Biochemist: The target is 5-hydroxyisourate hydrolase from Oomycota: MNRLEVIAQHVMPATAPVTSHVLDTSRGRPAADMRVALERETAPGVWAQIGAGVTNADGRVPGLTTPGQDVVGTCRITFYTQAYFEQTNVAEFFYPSVTIVFRVTEIGGHYHVPLLINPFGYSTYRGS

The starting design is a 70-residue minibinder: GERERRYTYADFERFLERSGEPPEEMREVFQDVFNQHGGEVSAELFFNLLKFMFDDDFDDVIAAFRAALQ

Predicted structure:
């Protein structure tokens, strides 16, 4: 059930199977210009890149995946936080990168994997 | 005024009550953001949290927020 029905008045277009969004909670702004990579496990411990992008001014990653792309399996998304913190002049940070492993089980499904990041903490959840 | 309005988790939750109840885990994630800022966040962070959570057109998010505060 979409708890956001009061906001989601528009007809939903076909969407990419994996999307992400990054918010820098220490600055209070979307995290722009952060590299992001998406990989799928092809054998135990063996990963192949299936998507990549850079966060835009809204903190979204255009083209991380494309509509119709097959992403079923165990995936991991990596946020390259060190370069981001360096370019935003953060003197101290704990995370050279953040990698989140998640399962994609439904063909044609949508999996939104956002990141809330500050220099010494992060959170994620399955969004919509 | 001279200072930007500061927003609490209670302000954020008033919006959530009008939009339906999110899972408890999601509430904890957003509550932790407010806690990291001493219980209050800037207007900039507050509106960016709303936009971030709903992943919808920003104007629609603002309209829903205004309705939730009335």
């Amino acid at each position: 059930m979409n708890r956001l029905e009061v906001i989601a008045q528009h007809v939903m277009p076909a969407t990419a199977p994996v999307t992400s969004h990054v918010l820098d909670t220490s600055r209070g702004r979307p995290a722009a210009d952060m590299r992001v990579a998406l990989e799928r496990e092809t054998a135990p411990g063996v990963w192949a890149q299936i998507g990549a992008g850079v966060t835009n001014a809204d903190g979204r990653v255009p083209g991380l995946t494309t509509p119709g792309q097959d992403v079923v399996g165990t995936c991991r998304i990596t946020f390259y936080t060190q370069a981001y913190f360096e370019q935003t002049n953060v003197a101290e940070f704990f995370y050279p990168s953040v990698t989140i492993v998640f399962r994609v089980t439904e063909i044609g499904g949508h999996y939104h994997v956002p990141l809330l990041i500050n220099p010494f903490g992060y959170s994620t959840y399955r969004g919509s | 005024g001279e200072r930007e309005r500061r927003y609490t988790y209670a302000d954020f939750e008033r919006f959530l009550e009008r939009s339906g109840e999110p899972p408890e885990e999601m509430r904890e994630v957003f509550q932790d953001v407010f806690n990291q800022h001493g219980g209050e966040v800037s207007a900039e962070l507050f509106f960016n949290l709303l936009k971030f959570m709903f992943d919808d057109d920003f104007d629609d998010v603002i309209a829903a927020f205004r309705a939730a505060l009335q």

Where do they meet?

Structural biologist: On a set of target strands and their adjoining loops. The binder's helix 2 lays Met26, Val29 and Phe30 against target Tyr125, while its Gln36 and His37 hydrogen-bond to target Asn118 and the Thr25 backbone, respectively. On helix 3, binder Leu45 and Asn48 meet target Gly28, binder Leu49 meets target Leu23, and binder Phe52 sits among target His21, Val22, Leu23, Pro114, Leu116 and Tyr125. Binder Glu44, Lys51 and Asp55 form salt bridges with target Arg29, Asp58 and Arg60.

Every structure here, and every gain, loss or tie, is computed rather than measured. Each binder mutant is compared with the parent, the best design up to that point.

Biochemist: What does p.Phe15His/p.Pro22Ile do?

Structural biologist: Predicted affinity is about unchanged. Binder position 15 lies in helix 1 and position 22 in a loop, and neither keeps steady contact with the target before or after. The starting design remains the parent.

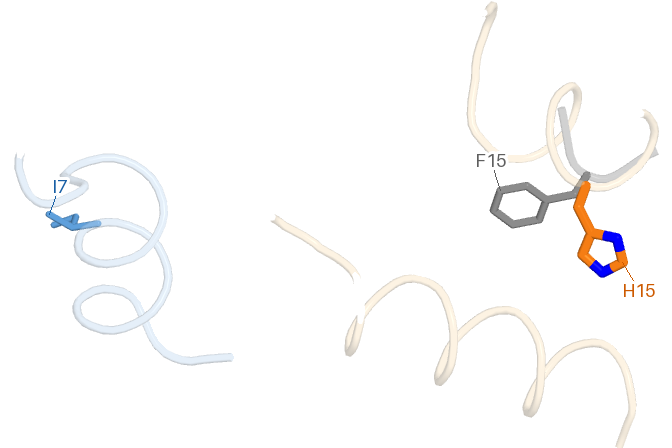
Binder p.Phe15His near target Ile7, with the old side chain gray, the new one orange and the target blue. Each close-up shows one of several predicted models, with close polar atoms joined by dashes; the text goes by what most predictions agree on, which may be fewer bonds.

Biochemist: And p.Pro22Gln/p.Asp60Leu?

Structural biologist: The pair is predicted to be harmless, but offers no advantage and is not kept. Binder position 22 again stays clear of the target, and the helix 4 mutation removes only a glancing contact with target His10.

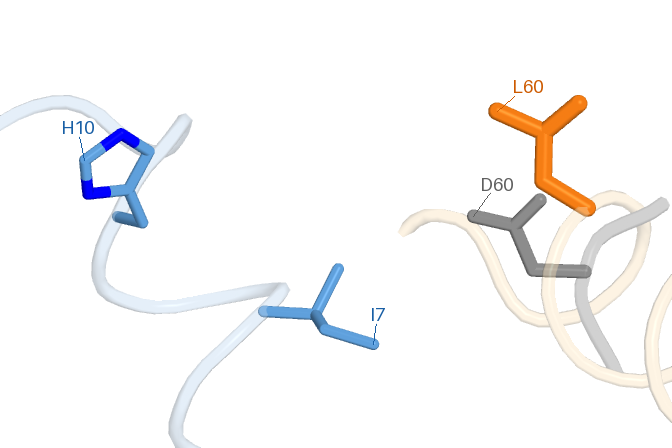
Binder p.Asp60Leu with target Ile7 and His10.

Biochemist: How does p.Ser19Leu/p.Phe52Leu fare?

Structural biologist: It underperforms in silico and is dropped. Binder Leu19, in helix 1, gains contact with target Ile7, but binder Leu52 no longer reaches target Val22 or Tyr125, and the salt bridge to target Arg60 disappears. Leucine probably underfills the space the phenyl ring occupies.

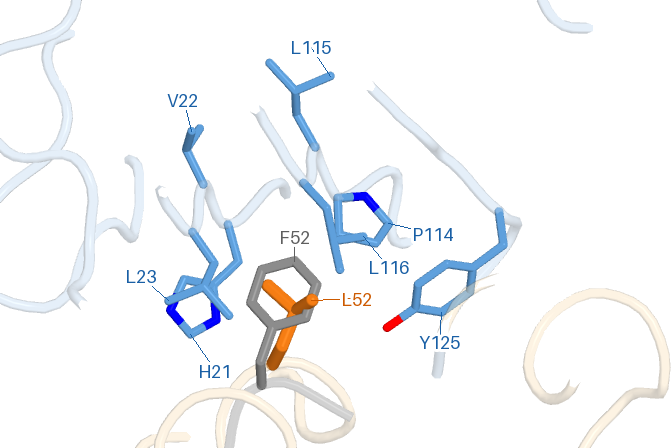
Binder p.Phe52Leu among target His21, Val22, Leu23, Pro114, Leu116 and Tyr125.

Biochemist: What about p.Pro22Ser/p.Asn48Phe?

Structural biologist: Predicted affinity falls sharply, so the parent stands. The mutant cannot be placed reliably on the target. Since binder position 22 tolerates other replacements, I suspect the loss of binder Asn48: its amide hydrogen-bonds to the target Gly28 backbone, which a phenyl ring cannot do.

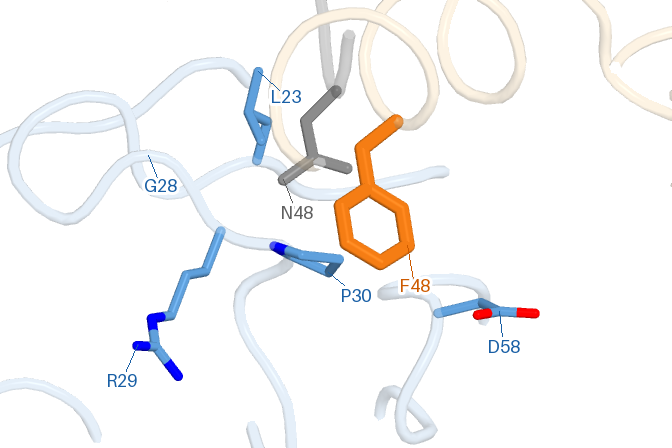
Binder p.Asn48Phe beside target Leu23, Gly28, Arg29, Pro30 and Asp58.

Biochemist: What happens with p.Met26Leu/p.Leu45Phe?

Structural biologist: Predicted affinity rises, and this mutant becomes the parent. Binder Leu26 keeps methionine's contact with target Tyr125. Binder Phe45 covers target Thr25 as well as Gly28, and binder His37 gains contact with target Ser26. Glycine leaves the backbone accessible, so a flat ring may suit this spot, though the two mutations' contributions cannot be separated.

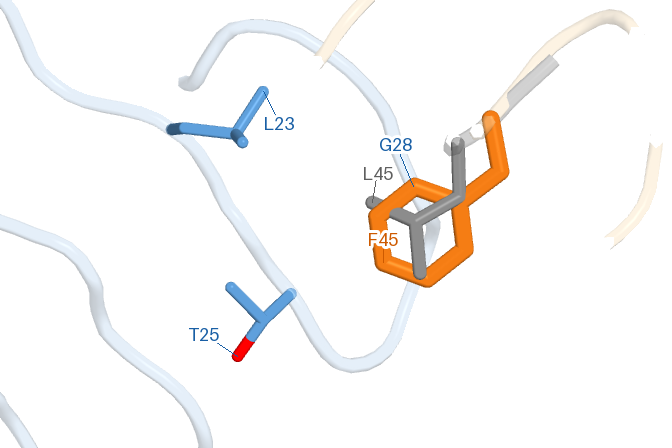
Binder p.Leu45Phe with target Leu23, Thr25 and Gly28.

Biochemist: And p.Glu44Asp/p.Phe45Ser?

Structural biologist: That is predicted to be very harmful, and is discarded. No dependable bound arrangement emerges, so I can only reason from the parent. Serine removes the ring covering target Thr25 and Gly28, while the shorter aspartate may struggle to reach target Arg29.

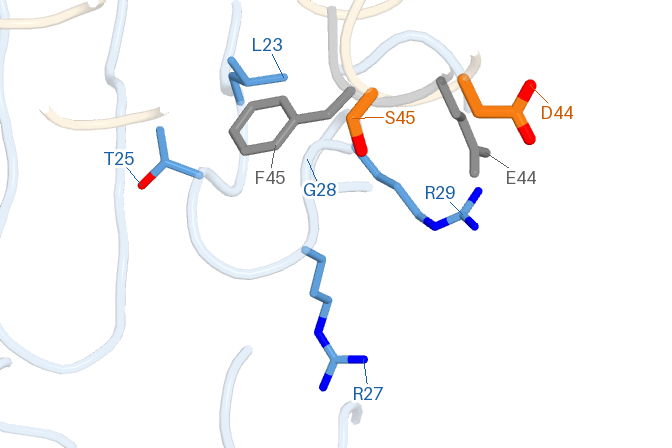
Binder p.Glu44Asp/p.Phe45Ser near target Thr25, Gly28 and Arg29.

Biochemist: How does p.Phe45His/p.Leu49Met compare?

Structural biologist: It underperforms the parent in silico. Binder His45 retains target Gly28 but loses Thr25, and binder Met49 only grazes target Leu23. The binder also shifts, losing its hydrogen bonds to target Asn118 and Thr25. A more polar ring and a more flexible chain may seat helix 3 less well. Neither is kept.

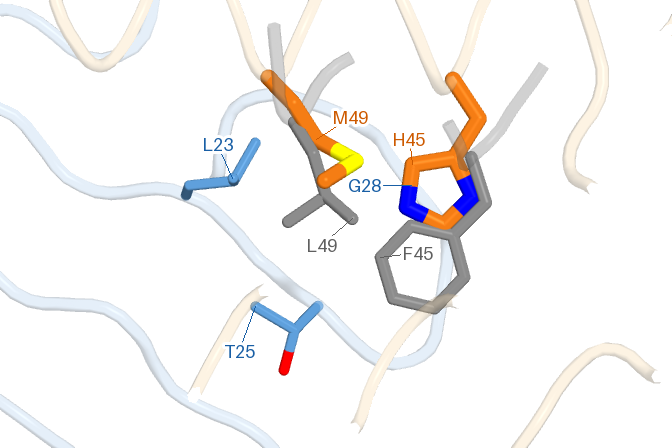
Binder p.Phe45His/p.Leu49Met with target Leu23, Thr25 and Gly28.

Biochemist: What comes of p.Leu26Tyr/p.Phe30His?

Structural biologist: Predicted affinity falls, and the parent stays. Both new side chains still meet target Tyr125, and binder Tyr26 adds a hydrogen bond to target Ser128. But the binder moves, and its Val33, Gln36 and His37 lose contacts with target Thr25, Asn118 and Ser26. The losses farther along helix 2 seem to outweigh the new bond.

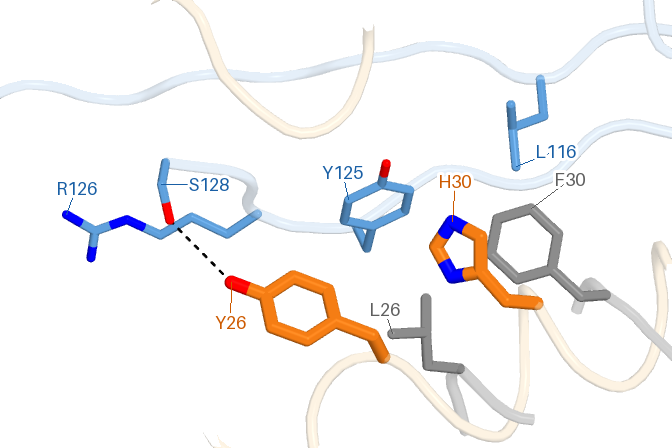
Binder p.Leu26Tyr/p.Phe30His beside target Leu116, Tyr125 and Ser128.

Biochemist: And p.Leu26Glu/p.His37Asn?

Structural biologist: Predicted affinity holds about level, and the parent is retained. Binder Glu26 still lies against target Tyr125, presumably through its methylene groups. Binder Asn37 gives up histidine's contacts with target Thr25 and Ser26, and the bond to target Asn118 goes too. The contacts do not explain why this costs so little.

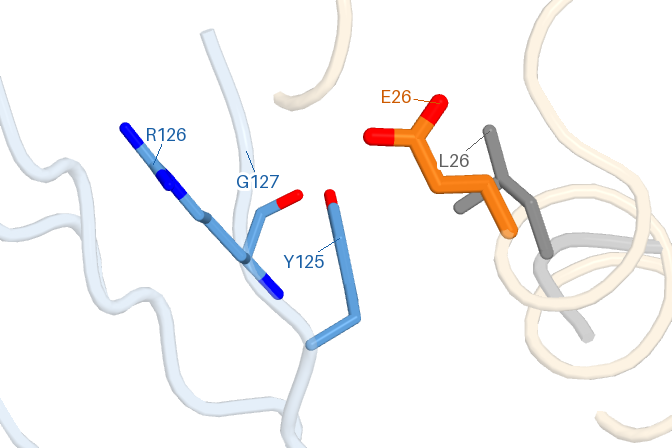
Binder p.Leu26Glu near target Tyr125, Arg126 and Gly127.

Biochemist: What is the result for p.Glu44Met/p.Leu49Phe?

Structural biologist: A large fall in predicted affinity, so neither mutation is adopted. Binder Met44 cannot form the salt bridge with target Arg29 and only skims it. Binder Phe49 still contacts target Leu23, though its bulk may fit awkwardly. Either change could be responsible.

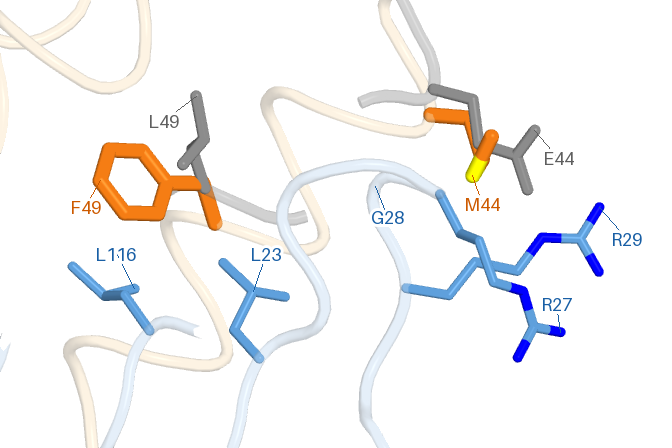
Binder p.Glu44Met/p.Leu49Phe with target Leu23, Gly28, Arg29 and Leu116.

Biochemist: How about p.Phe30Met/p.Phe45Thr?

Structural biologist: It underperforms badly in silico and is set aside. Binder Met30 loses the ring's contact with target Tyr125 and merely brushes target Leu116, while binder Thr45 reaches target Gly28 but not Thr25. Removing an aromatic surface from each helix probably loosens two parts of the interface at once.

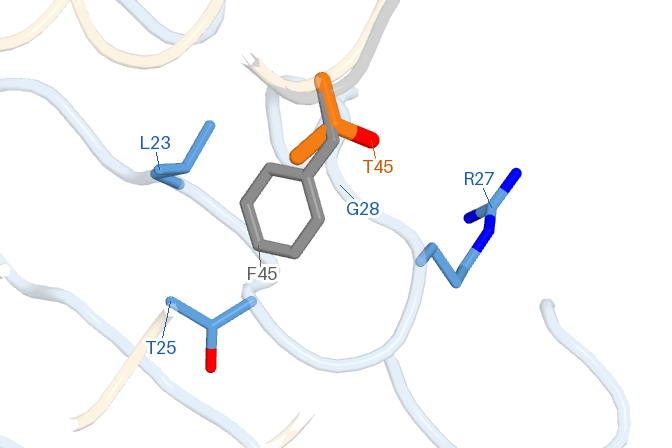
Binder p.Phe45Thr beside target Leu23, Thr25, Arg27 and Gly28.

Biochemist: And p.Val33Thr/p.Phe45Lys?

Structural biologist: Predicted affinity falls steeply, leaving the parent in place. Binder Thr33, similar in shape to valine, still meets target Thr25. Binder Lys45 keeps only target Gly28, and binder Phe30 and Gln36 lose target Tyr125 and Asn118. A flexible, charged chain looks a poor substitute for the ring, although the added polarity at position 33 may also matter.

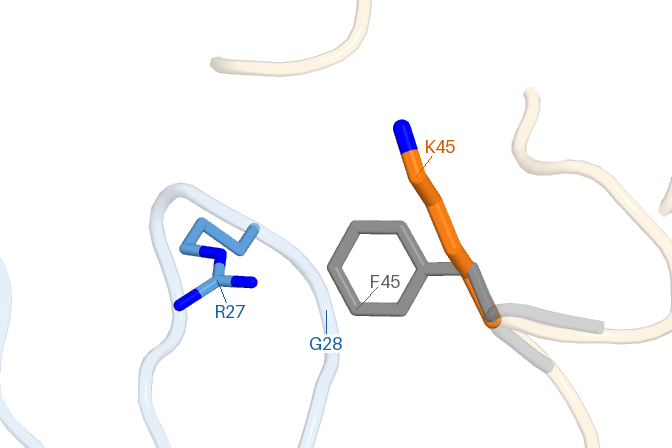
Binder p.Phe45Lys near target Arg27 and Gly28, with the old binder superposed on the new pose.

Biochemist: What does p.Glu25Phe/p.Val29Ile do?

Structural biologist: It outperforms the parent in silico, and both mutations carry forward. Binder Glu25, in helix 2, has no steady partner, whereas phenylalanine there rests on target Tyr125. Binder Val29 makes only light contacts in the parent, and isoleucine, one carbon larger, settles against target Ser123 and Tyr125. Together they appear to enclose that tyrosine more fully.

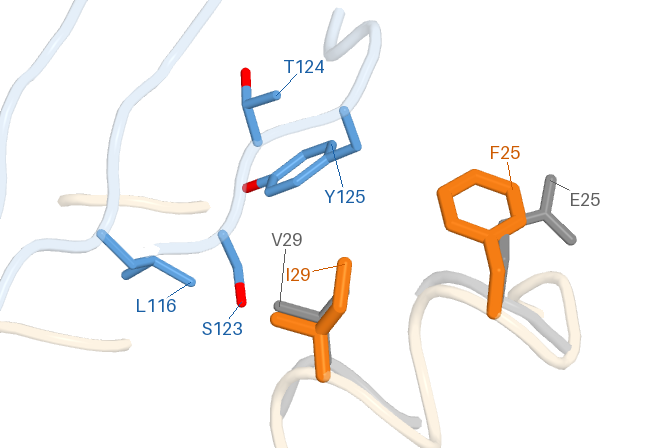
Binder p.Glu25Phe/p.Val29Ile with target Leu116, Ser123, Thr124 and Tyr125.

Biochemist: And p.Phe25Arg/p.Leu49Ala?

Structural biologist: The pair is predicted to be harmful and is not kept. Binder Arg25 only skims target Ser123, Thr124 and Tyr125, and binder Phe30 loses that tyrosine. Binder Ala49 scarcely reaches target Leu23. Thinner hydrophobic contact at both sites is the likely cost.

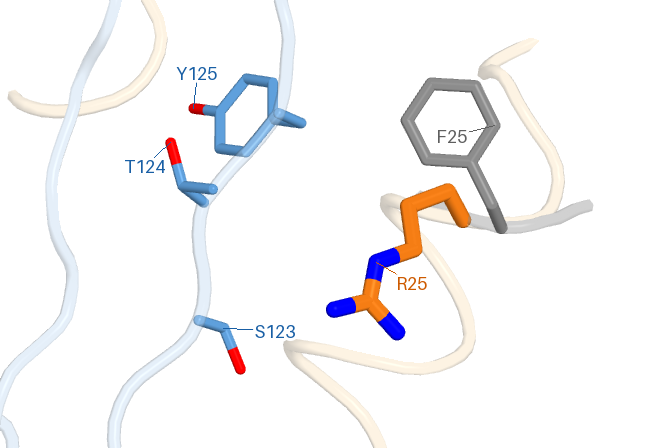
Binder p.Phe25Arg beside target Ser123, Thr124 and Tyr125.

Biochemist: How does p.Glu17Arg/p.Met53Phe fare?

Structural biologist: It is predicted to be helpful and becomes the parent. Binder Phe53, in helix 3, turns methionine's marginal contact with target Tyr125 into close packing. That is the more apparent explanation, since binder position 17 in helix 1 has no steady target contact, but an effect of its charge reversal cannot be excluded.

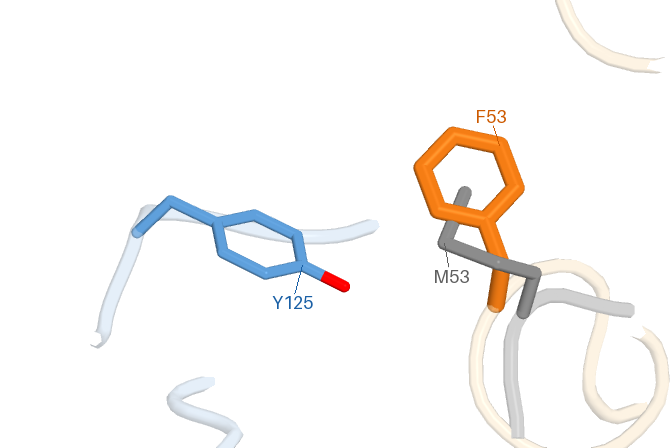
Binder p.Met53Phe with target Tyr125.

Biochemist: What about p.Leu26Phe/p.Phe45Trp?

Structural biologist: Predicted affinity falls, so the parent stands. Binder Trp45 keeps target Thr25 and Gly28 and even adds a hydrogen bond to the Thr25 backbone. Binder Phe26 meets target Tyr125, but binder Phe25 loses it. Neighboring rings may be competing for the same tyrosine, or tryptophan may be too large.

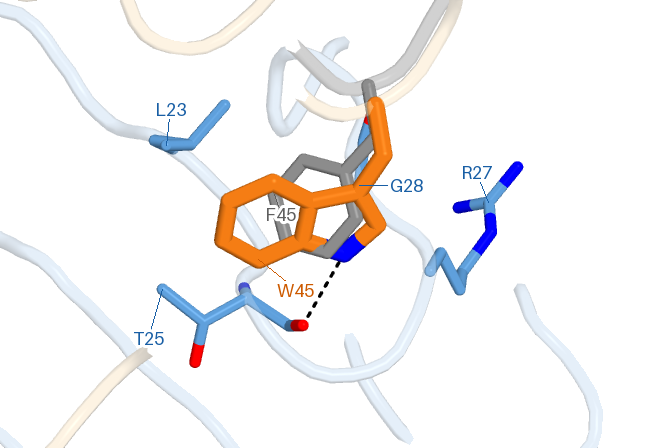
Binder p.Phe45Trp near target Leu23, Thr25, Arg27 and Gly28.

Biochemist: And p.Ile29Leu/p.Leu49Val?

Structural biologist: This mutant underperforms in silico and is dropped. Binder Leu29 keeps target Ser123 and Tyr125 and adds Leu116. The shorter binder Val49, however, hardly reaches target Leu23, and binder Phe45 loses target Thr25. As with alanine, insufficient reach at position 49 is a plausible cause.

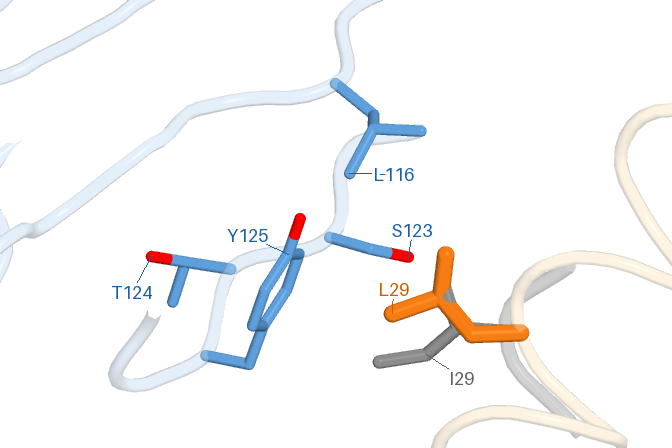
Binder p.Ile29Leu with target Leu116, Ser123, Thr124 and Tyr125.

Biochemist: What happens with p.Lys51Ser/p.Phe52Tyr?

Structural biologist: Predicted affinity falls a long way, and the parent is retained. Binder Ser51 loses the salt bridge to target Asp58. Binder Tyr52 keeps the ring's contacts and hydrogen-bonds to the backbone of target Leu115 and Leu116. Those bonds may not repay burying a hydroxyl, but that cost cannot be separated from the missing salt bridge.

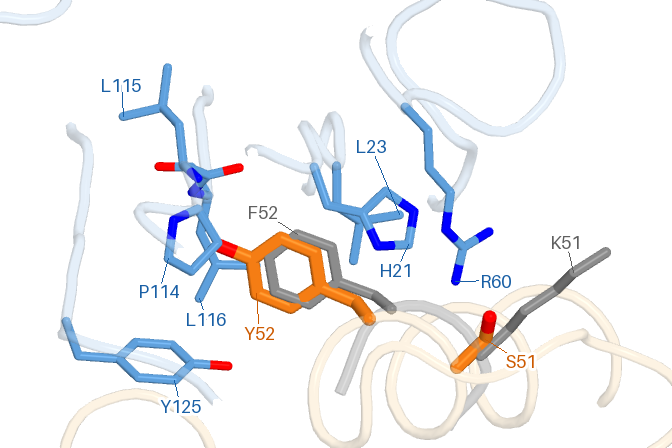
Binder p.Lys51Ser/p.Phe52Tyr among target His21, Arg60, Pro114, Leu115 and Leu116.

Biochemist: And p.Asn48Tyr/p.Phe52Gln?

Structural biologist: It is predicted to be severely harmful and is rejected. There is no trustworthy placement from which to read new contacts. Presumably it suffers from replacing the amide that bonds to target Gly28, from putting a polar chain in a largely hydrophobic pocket, or both.

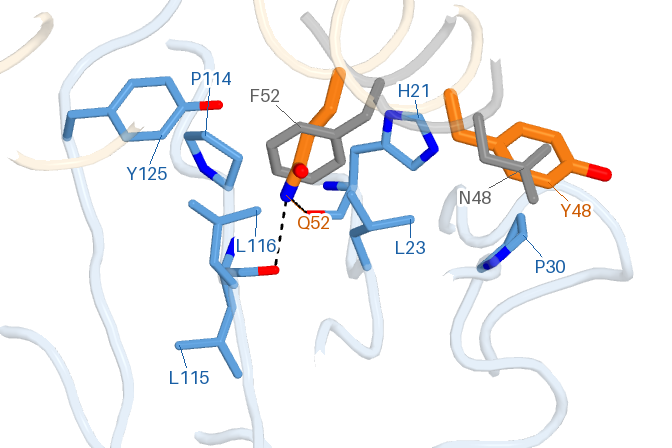
Binder p.Asn48Tyr/p.Phe52Gln with target His21, Leu23, Pro30, Pro114, Leu116 and Tyr125.

Biochemist: Which design comes out best overall?

Structural biologist: The one carrying p.Glu17Arg/p.Glu25Phe/p.Met26Leu/p.Val29Ile/p.Leu45Phe/p.Met53Phe. It far outperforms the starting design in silico, and its interface is predicted with confidence. Its sequence is: GERERRYTYADFERFLRRSGEPPEFLREIFQDVFNQHGGEVSAEFFFNLLKFFFDDDFDDVIAAFRAALQ

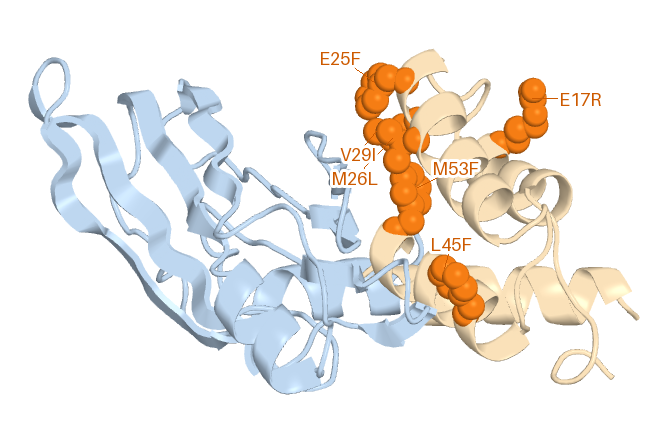
The final complex, with the target pale blue, the binder pale orange and side chains that differ from the start as orange spheres.

Biochemist: So what does this target want from a binder?

Structural biologist: The predictions favor a hydrophobic enclosure for target Tyr125, built from binder Phe25, Leu26, Ile29, Phe30 and Phe53. They also favor phenylalanine at binder position 52, in the pocket around target Leu23, Pro114 and Leu116; phenylalanine at binder position 45, over target Thr25 and Gly28; and leucine at binder position 49, against target Leu23.

Around that core, the favored design keeps binder Asn48 bonded to the target Gly28 backbone, and binder Lys51 and Asp55 paired with target Asp58 and Arg60. The hydrogen bonds from binder Gln36 and His37 look more dispensable, and binder positions 15, 22 and 60 tolerate the replacements tried.

The predictions argue against small or polar replacements for the interface phenylalanines, aromatic residues at binder positions 26 and 48, and changing the size or shape of Leu49. Because the mutations come in pairs, each single-position preference is an inference. An extra hydrogen bond is no guarantee either: binder Tyr26, Trp45 and Tyr52 each add such bonding, and each belongs to a mutant whose predicted affinity falls.